# Mutating an antibody Fv against antitoxin PezA

The target is PezA, the antitoxin of a bacterial toxin–antitoxin pair.

Target sequence: MAKGIENRARSPPAVFDFATSQIQKHGGTKMYYDLIESGKRIKALRKEHGLTQEQLAEQLGVAANTIARIETGNRGISIDLAIELVVRFETTLDYIFLGRE

Starting Fv: VH: QVQLQQSGPRLVRPSQTLSLTCAISGDSVSSPIVTWSWIRQSPSRGLEWLGRTYVFYGVYNDYAVSVKSRITVNPDTSRNQFTLQLNSVTPEDTALYYCARFEFIRTSSGKKQIEYWGQGTLVTVSS VL: QSALTQPASVSGSPGQSITISCTGTSSNIENSNYVNWYQQHPDKAPKVLLYEVSKRASGVSSRFSGSKSGNTASLTISGLQAEDQADYHCSSRDSNNLWVFGGGTKLTVL

Folding the sequences together gives this model.
């Protein structure tokens, strides 16, 4: 389950440092941080608001490649950046990280 | 039941500051994932969103570009209210002012939209 | 200079259908899922009729329907009734996810 932690060790200091991709029980009773699924939710939110990756990156003050990597799960999202997404998209940290609605 | 009760002067002289208060019952101004807005309405411009405040790991504000240089919206947790201050008013700021409570988009997921609006305050800017 | 353009007025007879348009841009209409419609009777605050383009708010008659094509959202009222005489406003979110409104449409029931 927590094997993805090693990849996180190479991330910038502002990147959120835990990851999980292992899912044992997945119904409404158990949720894990999955970088790939979290990235898909961030991509869906961006598209729901009519933004390109470049436009979102500009609004957040990051490089467009950073958004692309987050959306594909190749990079974790920092806590500070996740909070900016919460307020910008009027969503929740639970939704971004865990998919809880 | 959430209710929004507005108060403030109805006549303001040009160049002065327009100040309005929206008192909240049935909810908290610091309630998470909720925003508190001011909207005005005039015959010439229709409805116009002015700005909002909300509390989420801190106090946040967003303001419409048209008024950004003159507007302040503040929460007041001790009185459970929020305020509008609009500086340097002109007769073009004459309007019916509303306060409103809007939930974050995601927190209304799958549910019918519920909005709470104050009763409206007609403010005239005139000598 | 409302961000969204609506006709100033529309009229119809009882029992007919009418449509009110709301035109914006690709960012605030075509690509946005957050178009709302409000009904406002005299001396009252606006009341949400439709949200997310076509979803009805609680208690709203199925005579009210919404749609979107390109940069134009539409409110359709079928089976027009006298109590439908009111002002109608569209809204959406701009590229910063902040509210924008149309100029409003006065509906007269003949």
């Amino acid at each position: 389950m927590a094997k993805g932690i090693e990849n996180r060790a190479r991330s910038p200091p502002a990147v959120f440092d835990f990851a999980t991709s292992q899912i044992q029980k997945h119904g409404g009773t158990k949720m894990y941080y999955d970088l790939i699924e979290s990235g898909k939710r961030i991509k869906a939110l961006r598209k729901e608001h009519g933004l390109t990756q470049e436009q979102l990156a500009e609004q957040l003050g990051v490089a467009a490649n950073t958004i692309a990597r987050i959306e594909t799960g190749n990079r974790g999202i920092s806590i500070d950046l996740a909070i900016e997404l919460v307020v910008r998209f009027e969503t929740t940290l639970d939704y971004i990280f865990l998919g809880r609605e | 039941q959430v209710q929004l009760q507005q108060s403030g002067p109805r006549l303001v002289r040009p160049s002065q500051t327009l100040s309005l208060t929206c008192a909240i019952s049935g909810d908290s101004v610091s309630s998470p994932i909720v925003t508190w807005s001011w909207i005005r309405q005039s015959p010439s411009r229709g409805l116009e969103w002015l700005g909002r405040t909300y509390v989420f790991y801190g106090v946040y504000n967003d303001y419409a570009v048209s008024v950004k240089s003159r507007i302040t919206v503040n929460p007041d947790t001790s009185r459970n209210q929020f305020t509008l201050q609009l500086n340097s008013v002109t007769p073009e700021d004459t309007a019916l002012y509303y306060c409103a409570r809007f939930e974050f988009i995601r927190t209304s997921s799958g549910k019918k939209q519920i909005e709470y609006w104050g009763q409206g305050t007609l403010v005239t800017v005139s000598s | 200079q409302s961000a969204l353009t609506q006709p100033a007025s529309v009229s119809g007879s009882p029992g007919q259908s009418i449509t009110i348009s709301c035109t914006g841009t690709s960012s605030n209409i075509e690509n946005s899922n957050y178009v709302n419609w409000y009904q406002q009777h005299p001396d009252k605050a606006p009341k949400v009729l439709l949200y997310e383009v076509s979803k009805r708010a609680s208690g709203v008659s199925s005579r009210f329907s919404g749609s979107k094509s390109g940069n134009t959202a539409s409110l359709t009222i079928s089976g027009l009734q006298a109590e439908d005489q009111a002002d109608y406003h569209c809204s959406s979110r701009d590229s910063n996810n902040l509210w924008v409104f149309g100029g409003g449409t006065k509906l007269t029931v003949l």

The site combines helices and loops, centring on target Glu48 and His49 and the stretch from Ile83 to Tyr95. Binder residues are marked HC (heavy chain) or LC (light chain) and numbered sequentially along each chain. All structures here are predicted, and every change in binding is computed from them rather than measured. Each step mutates the parent, the best design so far.

## Step 1: HC Tyr54Ser/Phe104Arg

HC Tyr54 rests against target Val87, and HC Phe104 against target Glu90. The predicted effect of mutating both is a reduction in binding, so the parent stays. No reliable pose emerges. Lost aromatic packing is a plausible cause, though either mutation could be responsible.

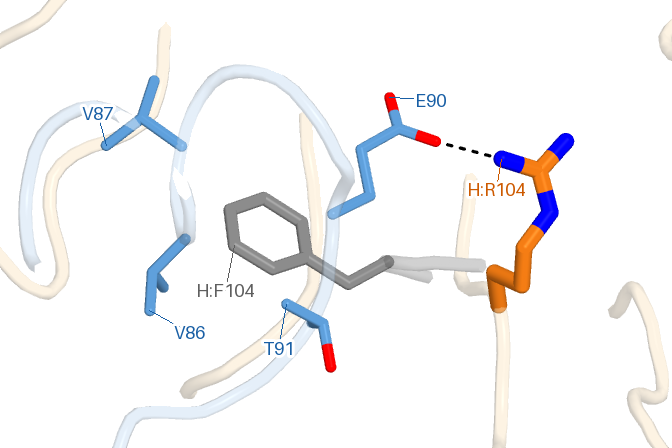
HC Phe104Arg near target Val86, Val87, Glu90 and Thr91, with the old side chain gray, the new one orange and target residues blue. In every panel, a dashed line is a polar contact in that particular model; the text goes by what most predictions agree on, which may be fewer bonds.

## Step 2: LC Arg93Gly/Asn96Tyr

LC Arg93 forms a salt bridge with target Glu90, while LC Asn96 only grazes target Gln59 and Arg88. The binder carrying both mutations is predicted to underperform the parent badly and is dropped. It cannot be placed with confidence. Glycine cannot replace the salt bridge, which probably matters, but the bulky tyrosine may also interfere.

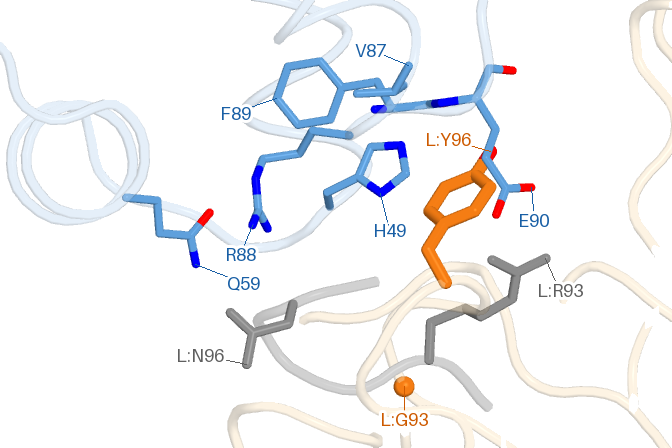
LC Arg93Gly/Asn96Tyr laid onto the parent's pose, near target Gln59, Arg88 and Glu90.

## Step 3: HC Arg52Glu/Phe104His

Both original residues meet target Glu90, HC Arg52 through a salt bridge and HC Phe104 through packing. Against the parent, the variant's computed binding is far worse, and it is discarded. Its pose is uncertain, but reversing a charge beside Glu90 would likely turn attraction into repulsion. The histidine's share is unknown.

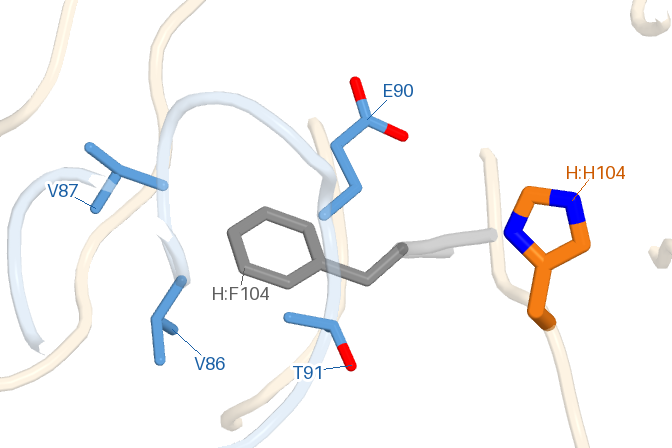
HC Phe104His laid onto the parent's pose, near target Val86, Val87, Glu90 and Thr91.

## Step 4: LC Asn31Asp/Ser32His/Asn33Tyr

These CDR-L1 residues all brush target Glu48, and LC Asn31 also skims target Lys47, His49 and Gly50. The predicted effect on binding is an improvement, and the variant becomes the parent.

LC His32 now lies against target His49. LC Tyr33 packs against target Glu48, and their backbones share a hydrogen bond, while LC Asp31 stays in light contact. The gain probably comes from seating a loose loop more closely, though this step cannot credit any one mutation.

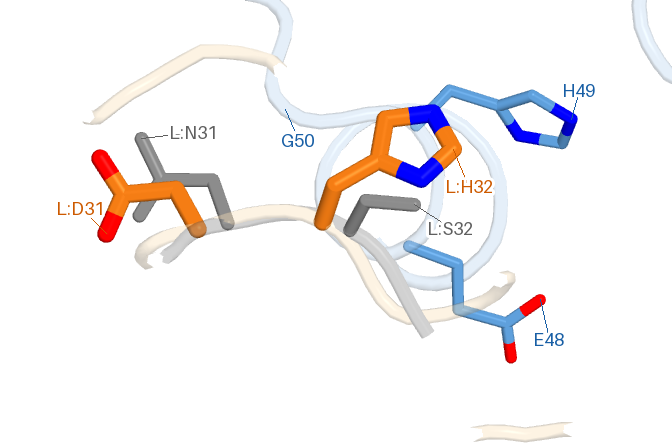
LC Asn31Asp/Ser32His near target Glu48, His49 and Gly50, with the old binder laid onto the new pose.

## Step 5: HC Pro32Arg/Ile105Glu

HC Pro32 has no lasting target contact, whereas HC Ile105 packs against target Glu90 and hydrogen-bonds to it through the backbone. The binder with this pair falls far below the parent in predicted binding and is set aside. No dependable pose results. A new carboxylate beside Glu90 may be repelled, and replacing proline may also alter CDR-H1.

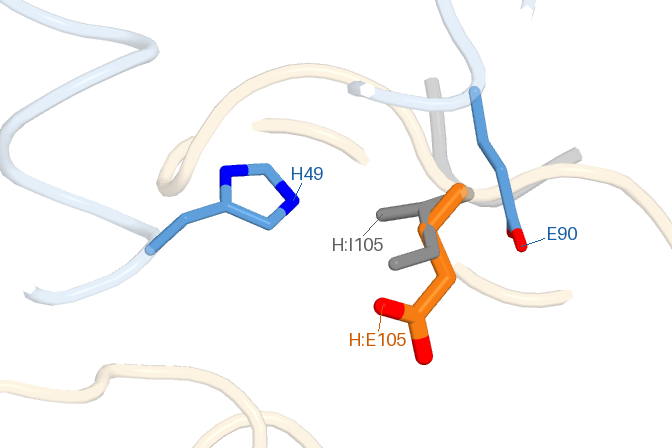
HC Ile105Glu laid onto the parent's pose, near target His49 and Glu90.

## Step 6: HC Pro32Asn with LC His32Ser/Tyr34Asn

HC Pro32 makes no steady contact, and LC His32 leans on target His49. LC Tyr34 hydrogen-bonds to target Glu48 and packs against both Glu48 and His49. The variant's modelled binding is far worse, so the parent stands. Its placement is unresolved, but stripping both rings from this patch likely loosens CDR-L1.

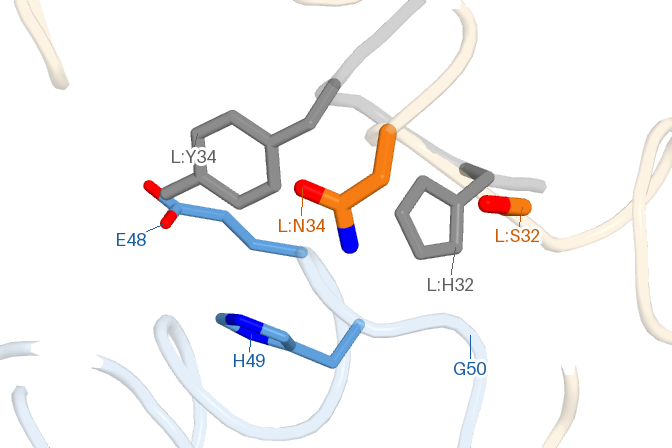
LC His32Ser/Tyr34Asn beside target Glu48, His49 and Gly50.

## Step 7: LC His32Arg/Ser95Leu

LC His32 contacts target His49, and the backbone of LC Ser95 hydrogen-bonds to target Gln59. The computed effect is a large reduction in binding, and neither mutation is kept. There is no trustworthy pose to inspect. Flexible, charged arginine may substitute poorly for a compact ring, or leucine may crowd CDR-L3.

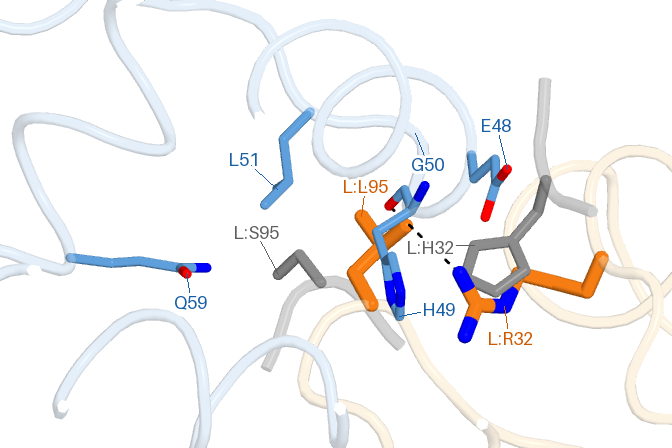
LC His32Arg/Ser95Leu near target Glu48, His49, Leu51 and Gln59.

## Step 8: LC Trp99Leu

LC Trp99 makes only glancing contact with target Glu90. The binder carrying leucine is predicted to underperform the parent and is dropped.

LC Leu99 has no steady contact, and the pose shifts. HC Arg106 loses its salt bridge to target Glu101 and its packing against target Thr91, and HC Ile105 loses a hydrogen bond to Glu90. The HC Ser108 backbone gains a bond to Glu101. The tryptophan may therefore work indirectly, by supporting CDR-H3.

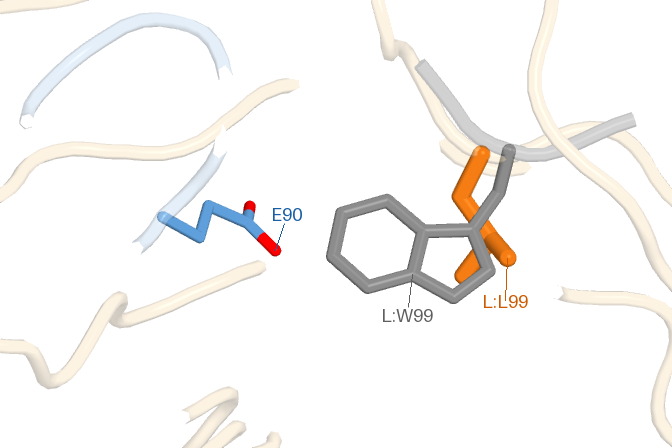
LC Trp99Leu beside target Glu90.

## Step 9: HC Ile33Leu/Ile105Phe

HC Ile33 has no consistent target contact, while HC Ile105 meets target Glu90 through packing and backbone hydrogen bonding. Compared with the parent, this variant's predicted binding is better, and both mutations carry forward.

HC Leu33 reaches target Thr92. HC Phe105 keeps the packing and the backbone-to-backbone bond with Glu90, gives up its other hydrogen bonding there, and adds packing against target His49. Leucine's different branching and the larger ring may each fill space at the interface.

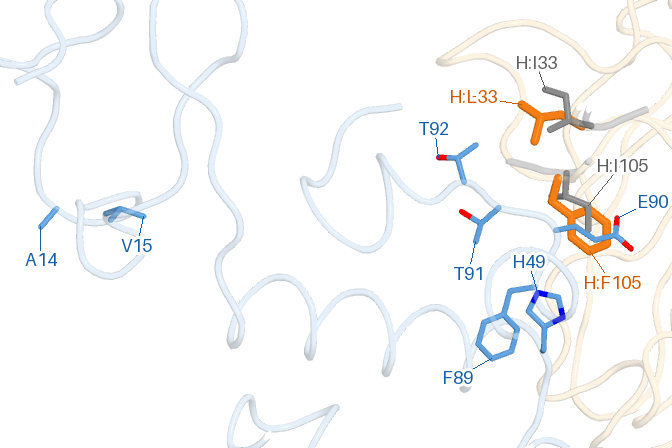
HC Ile33Leu/Ile105Phe near target His49, Phe89, Glu90 and Thr92.

## Step 10: HC Phe105Thr

HC Phe105 spans target His49 and Glu90 and bonds to the Glu90 backbone. The predicted effect of threonine is a reduction in binding, so phenylalanine stays.

In a shifted pose, HC Thr105 hydrogen-bonds to Glu90 through its own backbone but lacks the ring's packing. LC Asn97 loses its bond to Glu90. Gains elsewhere, including a salt bridge from HC Lys111 to target Glu101, apparently cannot replace a large nonpolar side chain here.

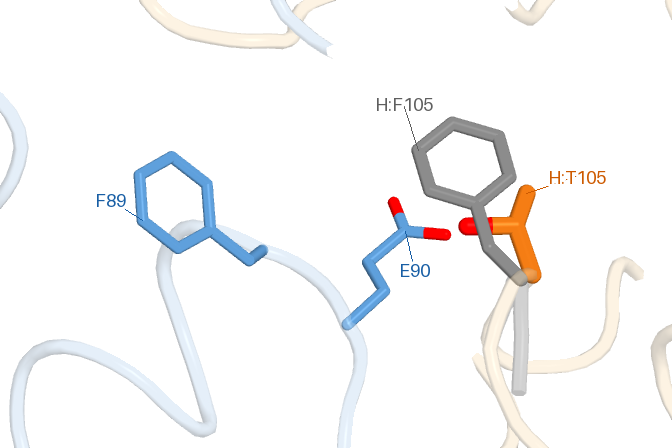
HC Phe105Thr near target Phe89 and Glu90, with the old binder laid onto the new pose.

## Step 11: HC Arg106Ile/Ser109Pro

HC Arg106 forms salt bridges with target Glu48 and Glu101, lies against target Leu45, Thr91 and Tyr95, and pairs its backbone with that of target Glu90. HC Ser109 only skims Glu101. The binder with both mutations is predicted to trail the parent by a wide margin and is discarded. No clear pose emerges. Isoleucine lacks arginine's reach and charge, a likely cause, although proline could also distort the loop.

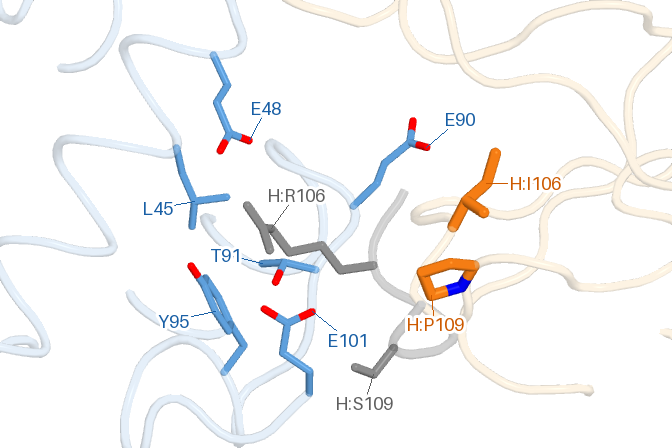
HC Arg106Ile/Ser109Pro laid onto the parent's pose, near target Leu45, Glu48, Tyr95 and Glu101.

## Step 12: HC Tyr54Met/Tyr60Phe/Phe104Val

Both HC tyrosines touch target Val87, and HC Phe104 covers target Glu90 and Thr91. The variant's computed binding is far worse, leaving the parent unchanged.

HC Met54 and Phe60 still meet Val87, and Phe60 adds target Ile83, but HC Val104 keeps only Glu90. The pose moves, breaking the HC Arg52 salt bridge to Glu90 and separating HC Phe105 from target His49 and HC Tyr57 from target Leu93. These losses seem to outweigh the new packing, though no single mutation can be blamed.

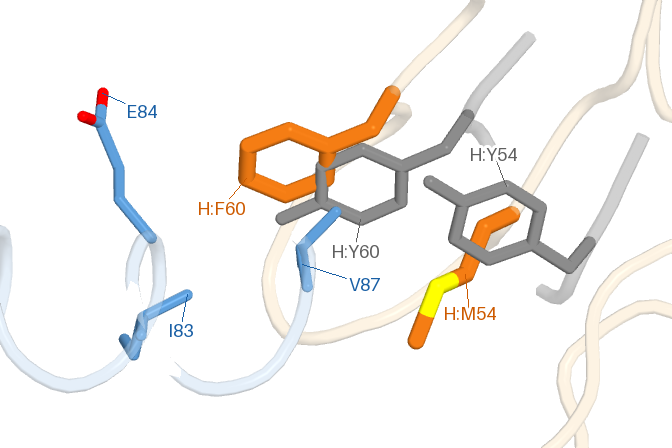
HC Tyr54Met/Tyr60Phe beside target Ile83, Glu84 and Val87.

## Step 13: LC His32Ser

LC His32, which sits against target His49, now returns to serine on its own. The predicted effect is a large reduction in binding, and histidine is retained.

LC Ser32 holds no stable contact. Hydrogen bonds from LC Asp31 to target Gly50 and from LC Asn97 to target Glu90 disappear, while HC packing rearranges. The histidine ring appears both to contact the target and to position its neighbours.

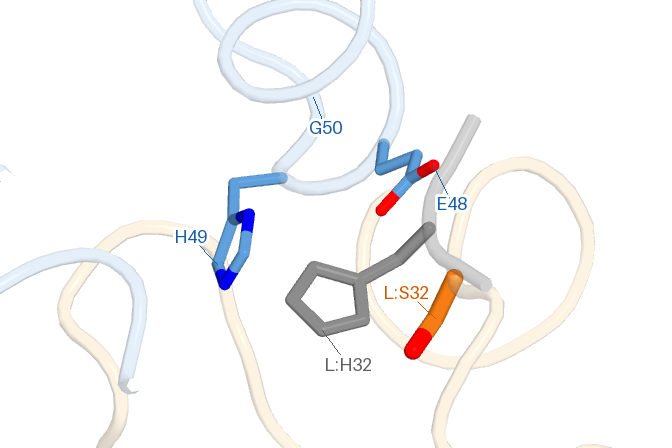
LC His32Ser beside target Glu48, His49 and Gly50.

## Step 14: HC Phe56Leu

HC Phe56, in CDR-H2, packs against target Val86 and Val87. The binder carrying leucine is predicted to outperform the parent and replaces it.

HC Leu56 only brushes Val86, and HC Tyr54 loses its packing against Val87. The contacts do not explain the gain.

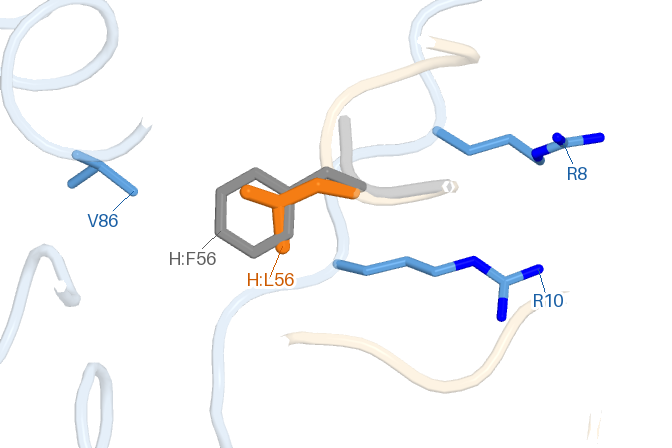
HC Phe56Leu near target Arg8, Arg10 and Val86, with the old binder laid onto the new pose.

## Step 15: HC Phe104Glu

HC Phe104 lies across target Glu90 and Thr91. Against the parent, the glutamate variant's modelled binding is far worse, and it is dropped. Although its pose is uncertain, this mutation isolates the position. Losing the ring while placing a negative charge beside Glu90 probably accounts for the result.

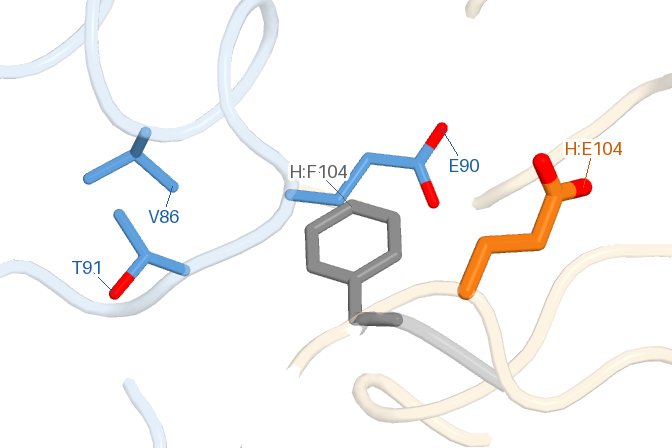
HC Phe104Glu laid onto the parent's pose, near target Val86, Glu90 and Thr91.

## Step 16: LC His32Ser

This mutation recurs in a parent that now carries HC Leu56, where LC His32 still rests on target His49. The computed effect is a large reduction in binding, so the parent stays.

LC Ser32 merely grazes target Glu48, and the backbone bond between LC Asp31 and target Gly50 is lost again. The repeat supports the idea that histidine holds CDR-L1 in place.

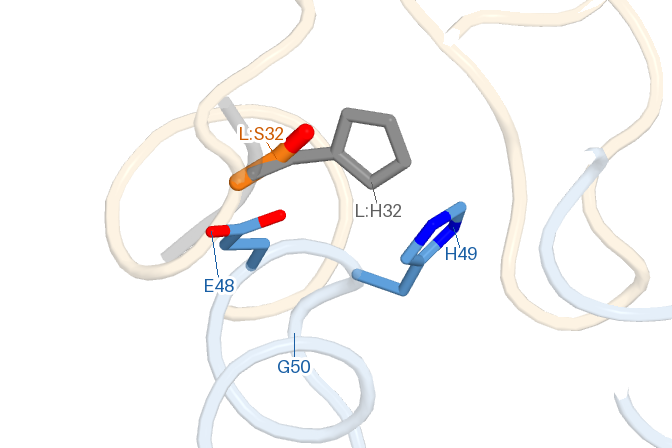
LC His32Ser near target Glu48, His49 and Gly50.

## Step 17: HC Leu56Gly/Phe105Glu

HC Leu56 lightly touches target Val86. HC Phe105 packs against target His49 and Glu90 and bonds to the Glu90 backbone. The binder with this pair is predicted to fall far short of the parent and is not kept. It has no reliable pose. As in step 5, glutamate at HC 105 may be repelled by Glu90, though glycine could also loosen CDR-H2.

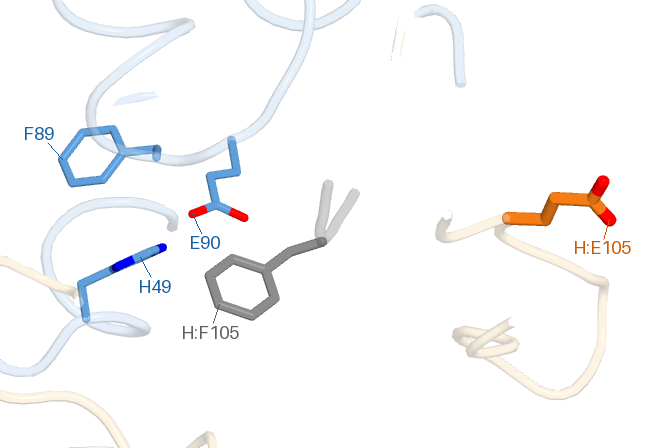
HC Phe105Glu laid onto the parent's pose, near target His49, Phe89 and Glu90.

## The final design

The best design comes from step 14 and carries HC Ile33Leu/Phe56Leu/Ile105Phe and LC Asn31Asp/Ser32His/Asn33Tyr. Its predicted binding is far better than the starting Fv's, and its interface is modelled with confidence.

Final Fv: VH: QVQLQQSGPRLVRPSQTLSLTCAISGDSVSSPLVTWSWIRQSPSRGLEWLGRTYVLYGVYNDYAVSVKSRITVNPDTSRNQFTLQLNSVTPEDTALYYCARFEFFRTSSGKKQIEYWGQGTLVTVSS VL: QSALTQPASVSGSPGQSITISCTGTSSNIEDHYYVNWYQQHPDKAPKVLLYEVSKRASGVSSRFSGSKSGNTASLTISGLQAEDQADYHCSSRDSNNLWVFGGGTKLTVL

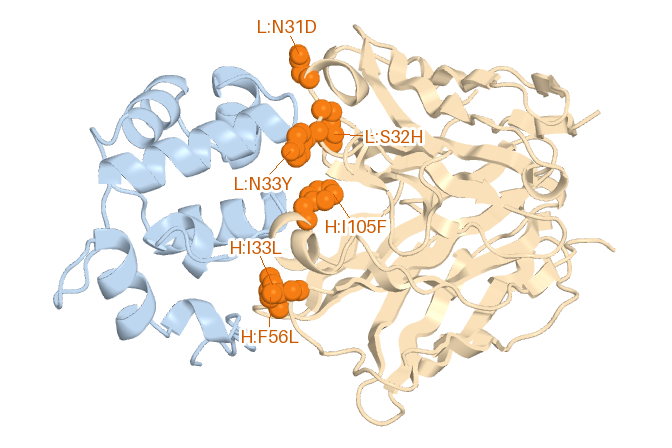
The final complex, with the target pale blue, the binder pale orange and side chains that differ from the start as orange spheres.

## What PezA wants from a binder

The predictions favor surrounding target Glu90 with positive charge and nonpolar packing. HC Arg52 and LC Arg93 supply salt bridges, LC Asn97 adds a hydrogen bond, and HC Phe104 and Phe105 lie against it. A long, positive side chain also suits HC 106, where arginine reaches target Glu48 and Glu101. Each arginine is replaced only alongside another mutation, so its individual importance is inferred.

Around target Glu48 and His49, the predictions favor rings in CDR-L1. LC His32 has the most direct support, with LC Tyr33 and Tyr34 adding packing and hydrogen bonds. Along the nonpolar patch, HC Tyr57 and Tyr60 cover target Ile83 and Val87, and leucine is preferred to phenylalanine at HC 56 despite making less contact. HC Leu33 adds packing against target Thr92.

The predictions argue against acidic residues at HC 52, 104 and 105, and against small polar replacements for LC His32 or HC Phe105. They also favor keeping the bulky LC Trp99, which scarcely meets the target but may brace the loop that does.